Student: The target is a putative inner membrane protein from Buttiauxella noackiae: MRFQSDVKHAIKVIGNEIVKSQDSFLVIKKNGQSIDLIQDNQVAFLKKGMITLHRVDDGMLTNYIKAPAIIGLGHVCDSNLNHFIQCETECSMWVVDTKVMFDIFSEKDLWKNAFFIIRKYLYLFLT

The starting minibinder is: DEVLRFERALQNFARLALENIKRKGKKRATLPAVDFRGYRFEVDVYFDDEGKGHIEEIEEKLQ

Where do they meet?

Tutor: The binder's first helix, a loop and a strand cover a mostly helical target patch, where hydrophobic Phe102, Trp111, Phe115, Leu122 and Leu126 are bordered by acidic Asp78, Asp103 and Glu107. Residues numbered above 63 are the target's; the rest are the binder's. All structures and binding effects here are predicted, not measured in a laboratory.

Student: Loop residue Leu31 grazes Trp111, and strand residue Phe36 lies against Tyr123 and Leu126. Is Leu31Gly+Phe36Met tighter or looser than the start?

Tutor: Looser, by prediction, with no reliable pose. Glycine may slacken the loop, and methionine lacks the flat ring. The start remains our template.

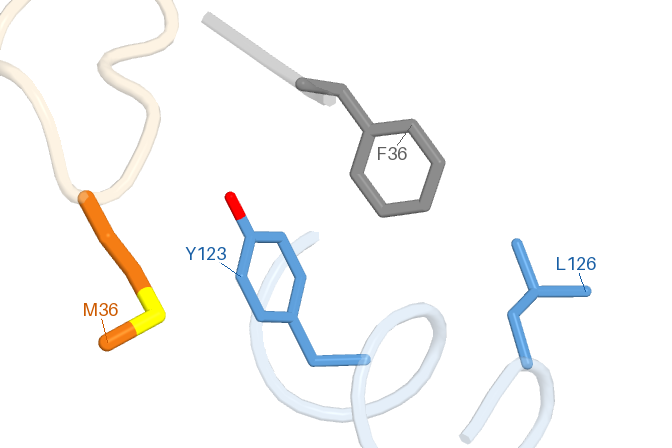
Phe36Met overlaid on the earlier pose near Tyr123 and Leu126, with the old side chain gray, the new orange and target residues blue. Throughout, dashed lines are the polar contacts of just the one model drawn; the text counts only contacts that most of the models share.

Student: On the helix, Asn12 hydrogen-bonds to Cys77's backbone, Phe13 nestles among Cys77, Phe102, Trp111, Phe115 and Ile118, and Lys24 pairs with Glu107. Loop residue Lys26 touches Ser106. Would Asn12Asp+Phe13Met+Lys24Arg+Lys26Thr be a step backward?

Tutor: Yes, predicted binding worsens sharply, and placement is uncertain. Losing the ring from that hydrophobic pocket is one suspect.

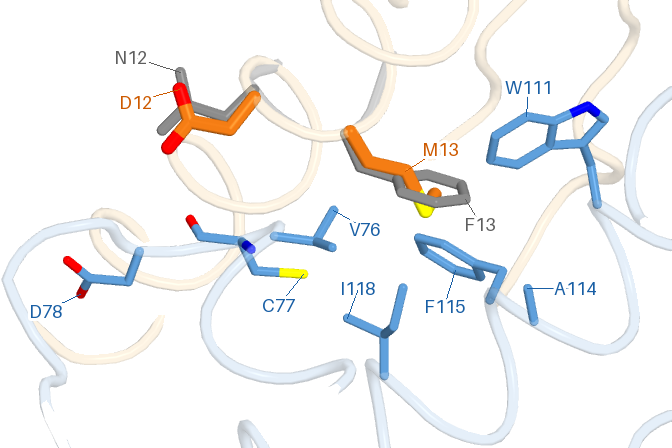
Phe13Met and Asn12Asp with Cys77, Trp111 and Phe115.

Student: Helix residue Leu16 contacts Val76 and Phe102, while Arg23 forms a salt bridge with Asp103. Would Leu16Ser+Arg23Gln give me a better binder?

Tutor: No, a worse one is expected, without a dependable pose. Removing both hydrophobic bulk and a charge partner may explain it.

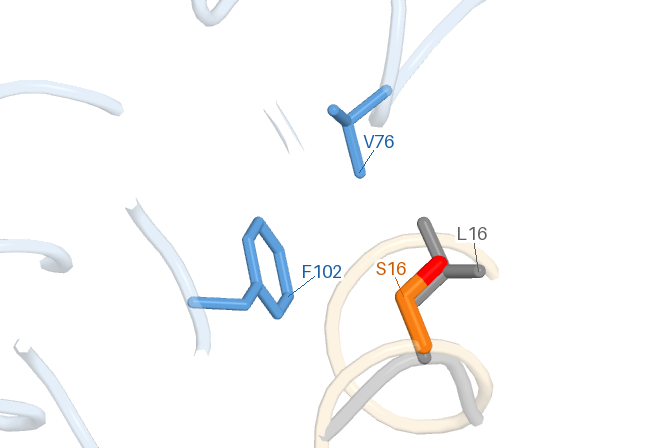
Leu16Ser beside Val76 and Phe102.

Student: Thr30, in the loop, skims Trp111 and Lys112; Val34, on the strand, meets Phe115 and Arg119. Is binding better with Thr30Asp+Val34Ala?

Tutor: Yes, better in the model, so this becomes the template. Ala34 keeps only Phe115, and Asp30 sits near the similarly charged Asp109. These contacts don't explain the gain.

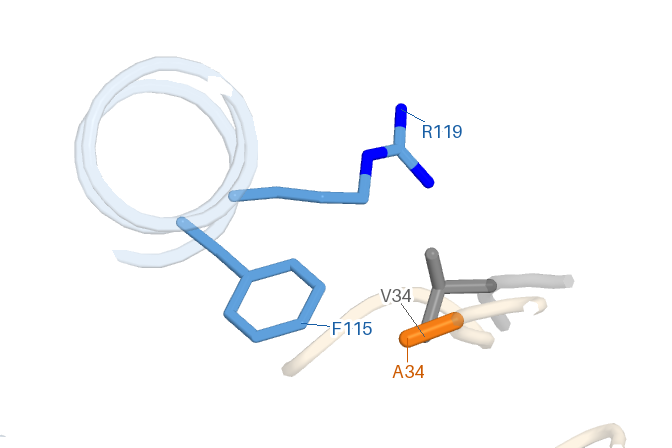
Val34Ala beside Phe115 and Arg119.

Student: Helix residues Phe6 and Ile21 rest on Leu122 and Leu126, and on Trp111, respectively. Is Phe6Glu+Ile21Leu tighter or looser?

Tutor: Much looser, as predicted, with no trustworthy pose. Burying a carboxylate against leucines is probably costly.

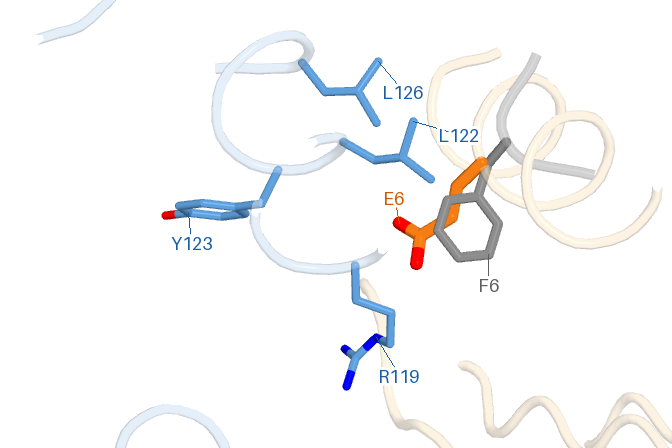
Phe6Glu near Leu122 and Leu126.

Student: Along the helix, Arg8 brushes Cys77, Leu10 touches Phe115 and Ala17 faces Trp111. Loop residue Arg37 grazes Leu126 and Thr127. Is Arg8Lys+Leu10Met+Ala17Arg+Arg37Ser a step backward?

Tutor: Yes, a large predicted one, with the pose unresolved. Arginine may not fit where alanine meets the tryptophan.

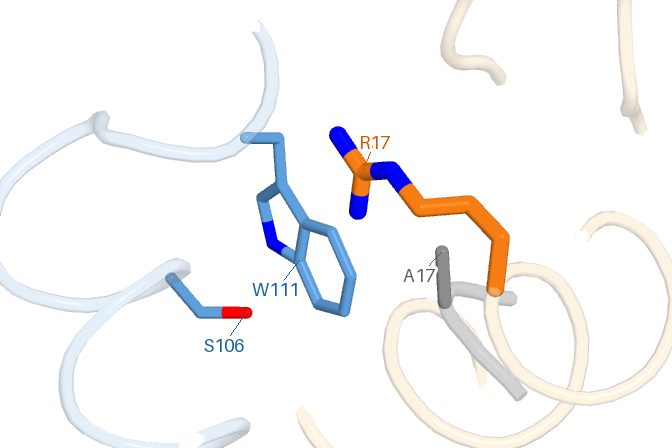
Ala17Arg near Ser106 and Trp111.

Student: Would Phe13Asn+Leu16Ala+Ala17Tyr+Lys26Leu give a better binder? The old residues touch the hydrophobic pocket, Phe102, Trp111 and Ser106, respectively.

Tutor: No, a far worse one by prediction, and its placement is doubtful. It plausibly underfills the pocket while crowding Trp111.

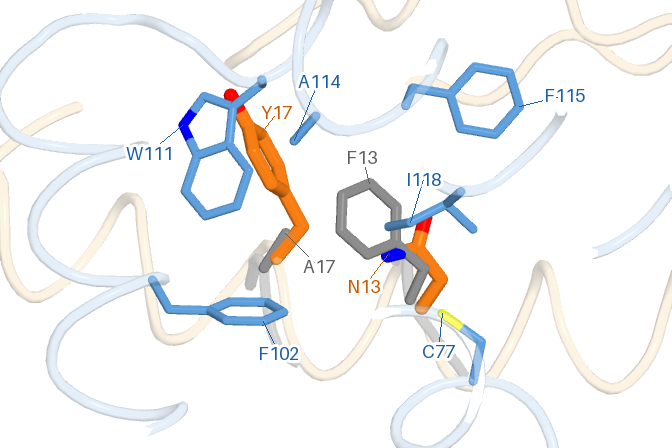
Phe13Asn and Ala17Tyr overlaid on the earlier pose, near Phe102, Trp111 and Phe115.

Student: Loop residue Ala29 touches Trp111, Phe13 fills the pocket, and Arg8 and Arg37 skim the edges. Is binding better with Arg8Trp+Phe13Tyr+Ala29Met+Arg37Leu?

Tutor: No, it is modelled as far worse, with no convincing pose. The pocket may reject even an added hydroxyl, though the other substitutions could be responsible.

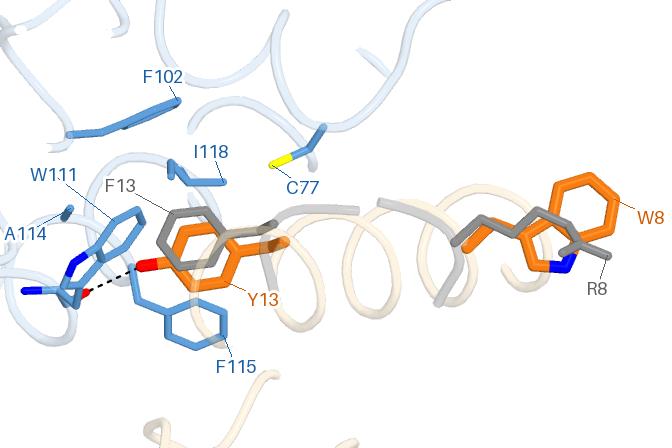
Phe13Tyr and Arg8Trp with Cys77, Phe102 and Trp111.

Student: On the helix, Glu2 just reaches Leu126. Asn20 touches Phe102 and Trp111 and hydrogen-bonds to Asp103 and Ser106. Is Glu2Trp+Asn20Val tighter or looser?

Tutor: Far looser in the prediction, which finds no settled pose. Valine's side chain cannot make those hydrogen bonds, a likely cost.

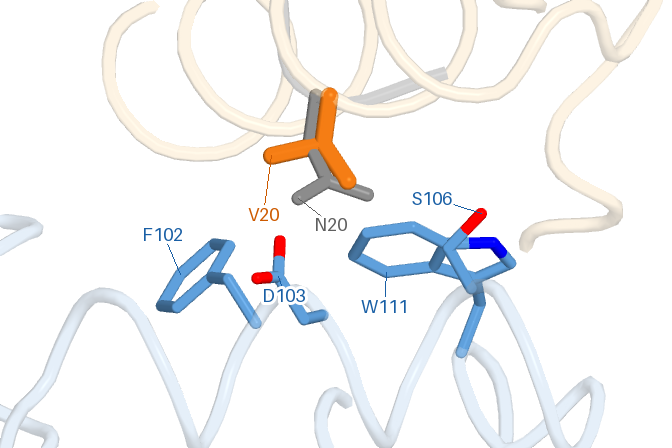
Asn20Val among Phe102, Asp103, Ser106 and Trp111.

Student: Arg23 pairs with Asp103 but lies near positive Lys99. Lys24 contacts Asp103 and Ser106 and pairs with Glu107. Would Arg23Lys+Lys24Leu be a step backward?

Tutor: Yes, computed binding worsens. Lys23 keeps its salt bridge, but Leu24 loses Glu107 entirely, and Phe13 loses Phe102. Leucine may suit this polar edge poorly.

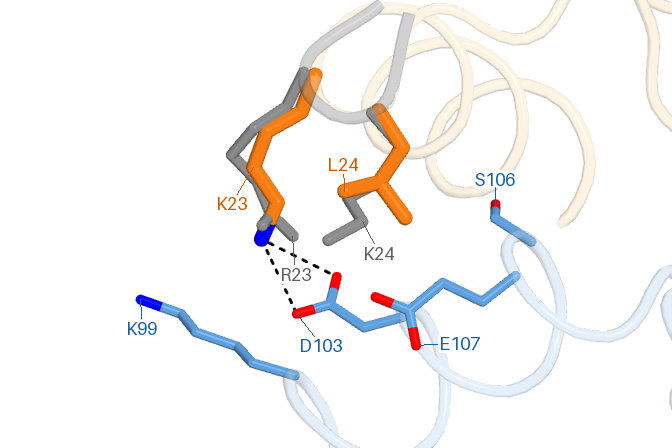
Lys24Leu and Arg23Lys with Lys99, Asp103 and Glu107.

Student: Helix residue Arg5 pairs with Asp78, Phe6 covers Leu122 and Leu126, loop residue Ala33 hydrogen-bonds through its backbone to Arg119, and Arg37 grazes Leu126. Would Arg5Leu+Phe6Asp+Ala33Met+Arg37Glu give a better binder?

Tutor: No, a much worse one is expected, with no reliable pose. A salt bridge becomes impossible and an acid again faces leucines; either could hurt.

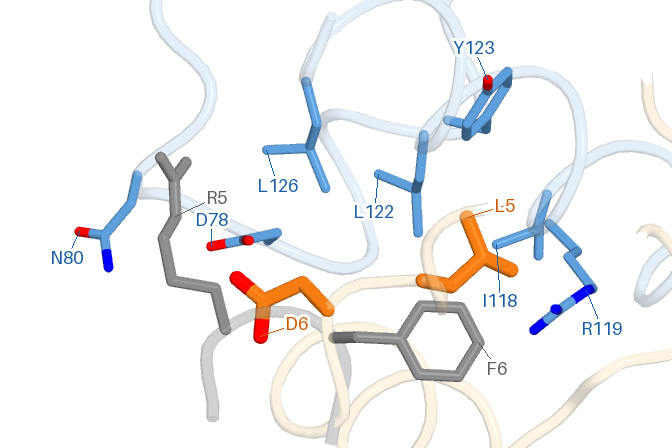
Phe6Asp and Arg5Leu near Asp78, Leu122 and Leu126.

Student: With Lys24 pairing with Glu107 and Ala29 against Trp111, is binding better with Lys24Met+Ala29Leu?

Tutor: No, about the same by prediction, so the template stays. Met24 touches Ser106 and Glu107 without a salt bridge, and Leu29 keeps Trp111. Arg5 gains a hydrogen bond to Asn80's backbone, perhaps offsetting the loss of Asn20's hydrogen bonds and Phe13's contact with Phe102.

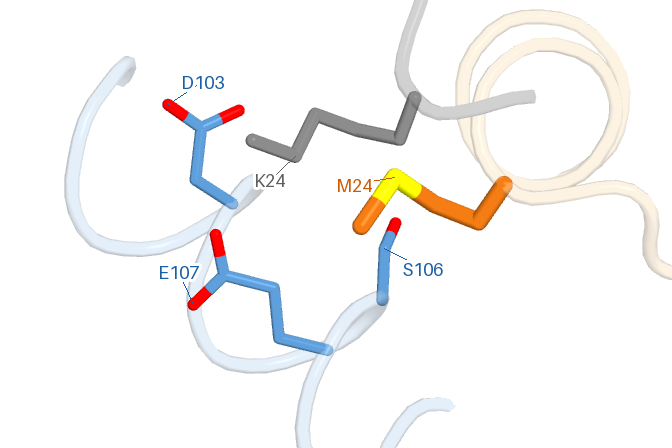
Lys24Met beside Asp103, Ser106 and Glu107.

Student: Glu2 skims Leu126, Phe13 occupies the pocket, Arg23 pairs with Asp103, and Ala33's backbone bonds to Arg119. Is Glu2Met+Phe13Arg+Arg23His+Ala33Tyr tighter or looser?

Tutor: Much looser, says the model, with placement uncertain. A charge in the hydrophobic pocket seems the likeliest cause.

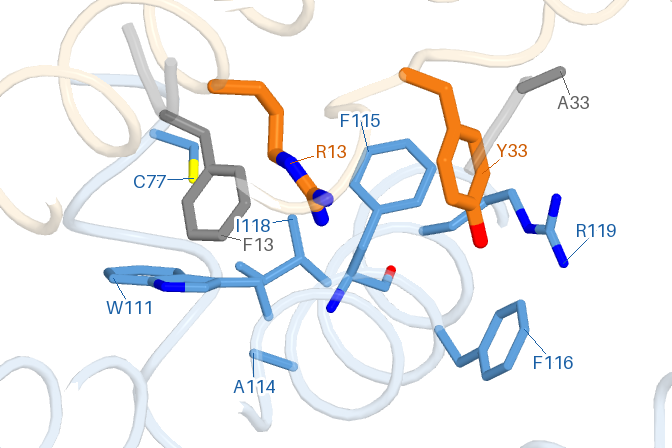
Phe13Arg and Ala33Tyr overlaid on the earlier pose, near Trp111, Phe115 and Arg119.

Student: Asn20 hydrogen-bonds to Asp103 and Ser106, and Ala33 to Arg119. Is Asn20Trp+Ala33Asn a step backward?

Tutor: Yes, predicted binding worsens. Asn33 keeps the backbone bond. Trp20 reaches Lys99 and still bonds to Asp103, but its bond to Ser106 goes, as does Lys26's contact there. The ring may be too bulky.

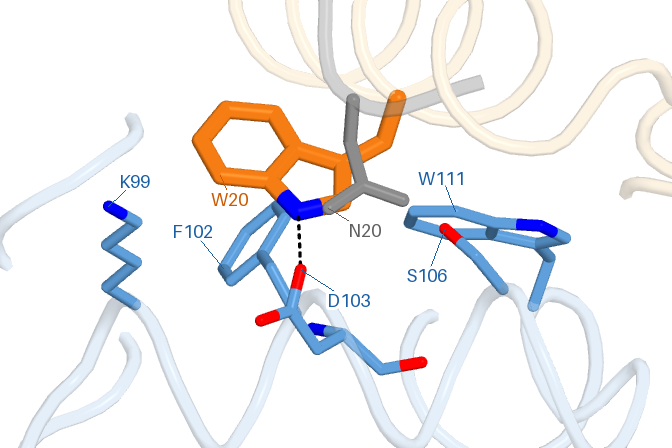
Asn20Trp among Lys99, Phe102, Asp103 and Ser106.

Student: Would Asn20Ser+Glu59Lys give a better binder? Asn20 has those same hydrogen bonds, and Glu59, on the last strand, has no lasting target contact.

Tutor: Yes, a far better one by prediction, and our new template. Ser20 bonds to Asp103 and Ser106, and now to the backbones of Phe102 and Asp103. A small hydroxyl probably fits closer. Lys59 makes no lasting contact either, though it may contribute indirectly.

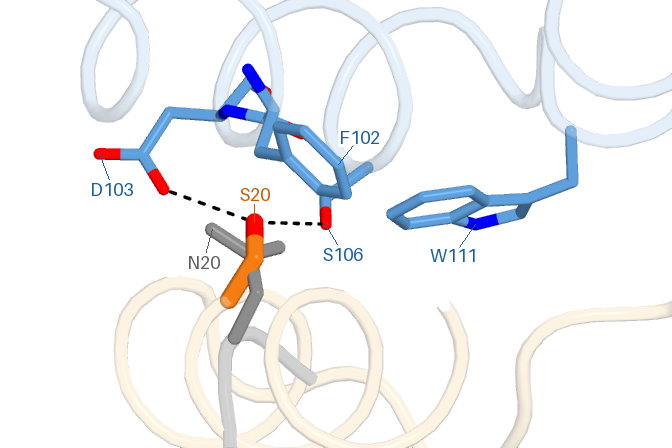
Asn20Ser among Phe102, Asp103, Ser106 and Trp111.

Student: Arg5 pairs with Asp78 and touches Leu126; Arg23 pairs with Asp103. Is binding better with Arg5Lys+Arg23Tyr?

Tutor: No, it is computed to be far worse, with no dependable pose. Tyrosine cannot form a salt bridge, and lysine may lack arginine's reach.

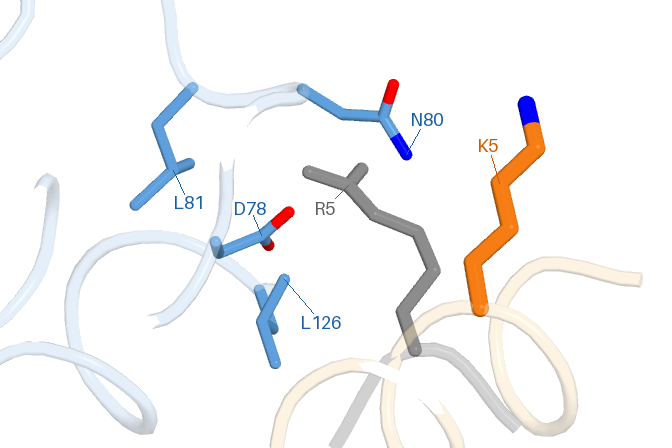
Arg5Lys overlaid on the earlier pose near Asp78, Asn80 and Leu126.

Student: Glu2 grazes Leu126, Asn12 bonds to Cys77's backbone, Leu31 now rests on Trp111, and strand residue Val43 has no persistent target contact. Is Glu2Pro+Asn12Arg+Leu31Ile+Val43Ile tighter or looser?

Tutor: Tighter, by prediction, so it becomes the template. Arg12 touches Cys77 without the hydrogen bond, Ile31 shifts to Phe115, and Phe13 gains Ala114. Pro2 and Ile43 change little at the interface. Improved packing may help, but no single substitution can be credited.

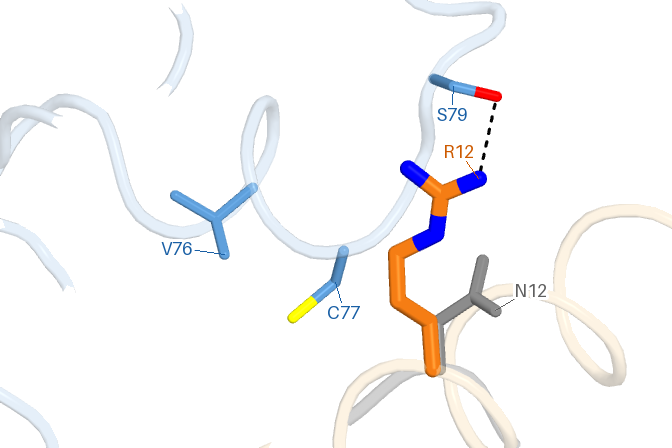
Asn12Arg near Val76, Cys77 and Ser79.

Student: Which design is best overall?

Tutor: That last one, which carries Glu2Pro+Asn12Arg+Asn20Ser+Thr30Asp+Leu31Ile+Val34Ala+Val43Ile+Glu59Lys. It is predicted to bind far better than the start, with a confidently modelled interface: DPVLRFERALQRFARLALESIKRKGKKRADIPAADFRGYRFEIDVYFDDEGKGHIEEIKEKLQ

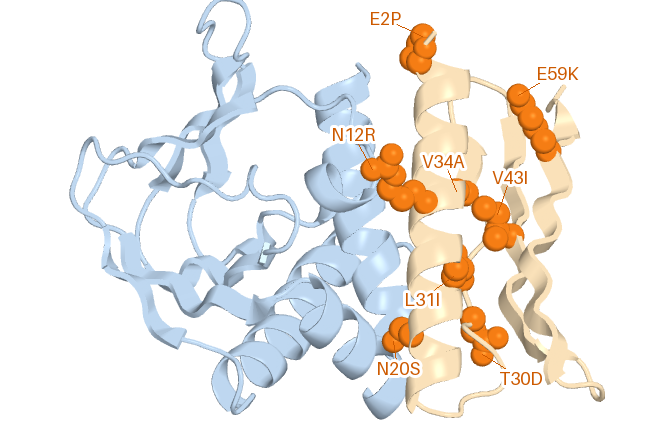
The final complex, with the target pale blue, the binder pale orange and side chains differing from the start as orange spheres.

Student: What does this target want from a binder?

Tutor: The predictions favor a hydrophobic face: Phe13 in the central pocket, Phe6 and Phe36 near Leu126, Leu16 on Phe102, a small Ala17 against Trp111, and Leu10, Ile31, Pro32 and Ala34 around Phe115. At the rim, they favor Arg5 opposite Asp78, a positive residue at 23 opposite Asp103, and a small hydrogen-bonding serine at 20. Lys24's salt bridge appears negotiable.

Since substitutions came in groups, individual blame is tentative. Still, the predictions argue against replacing Phe13, putting acids at 6, or placing large side chains at 17 or nonpolar or bulky ones at 20.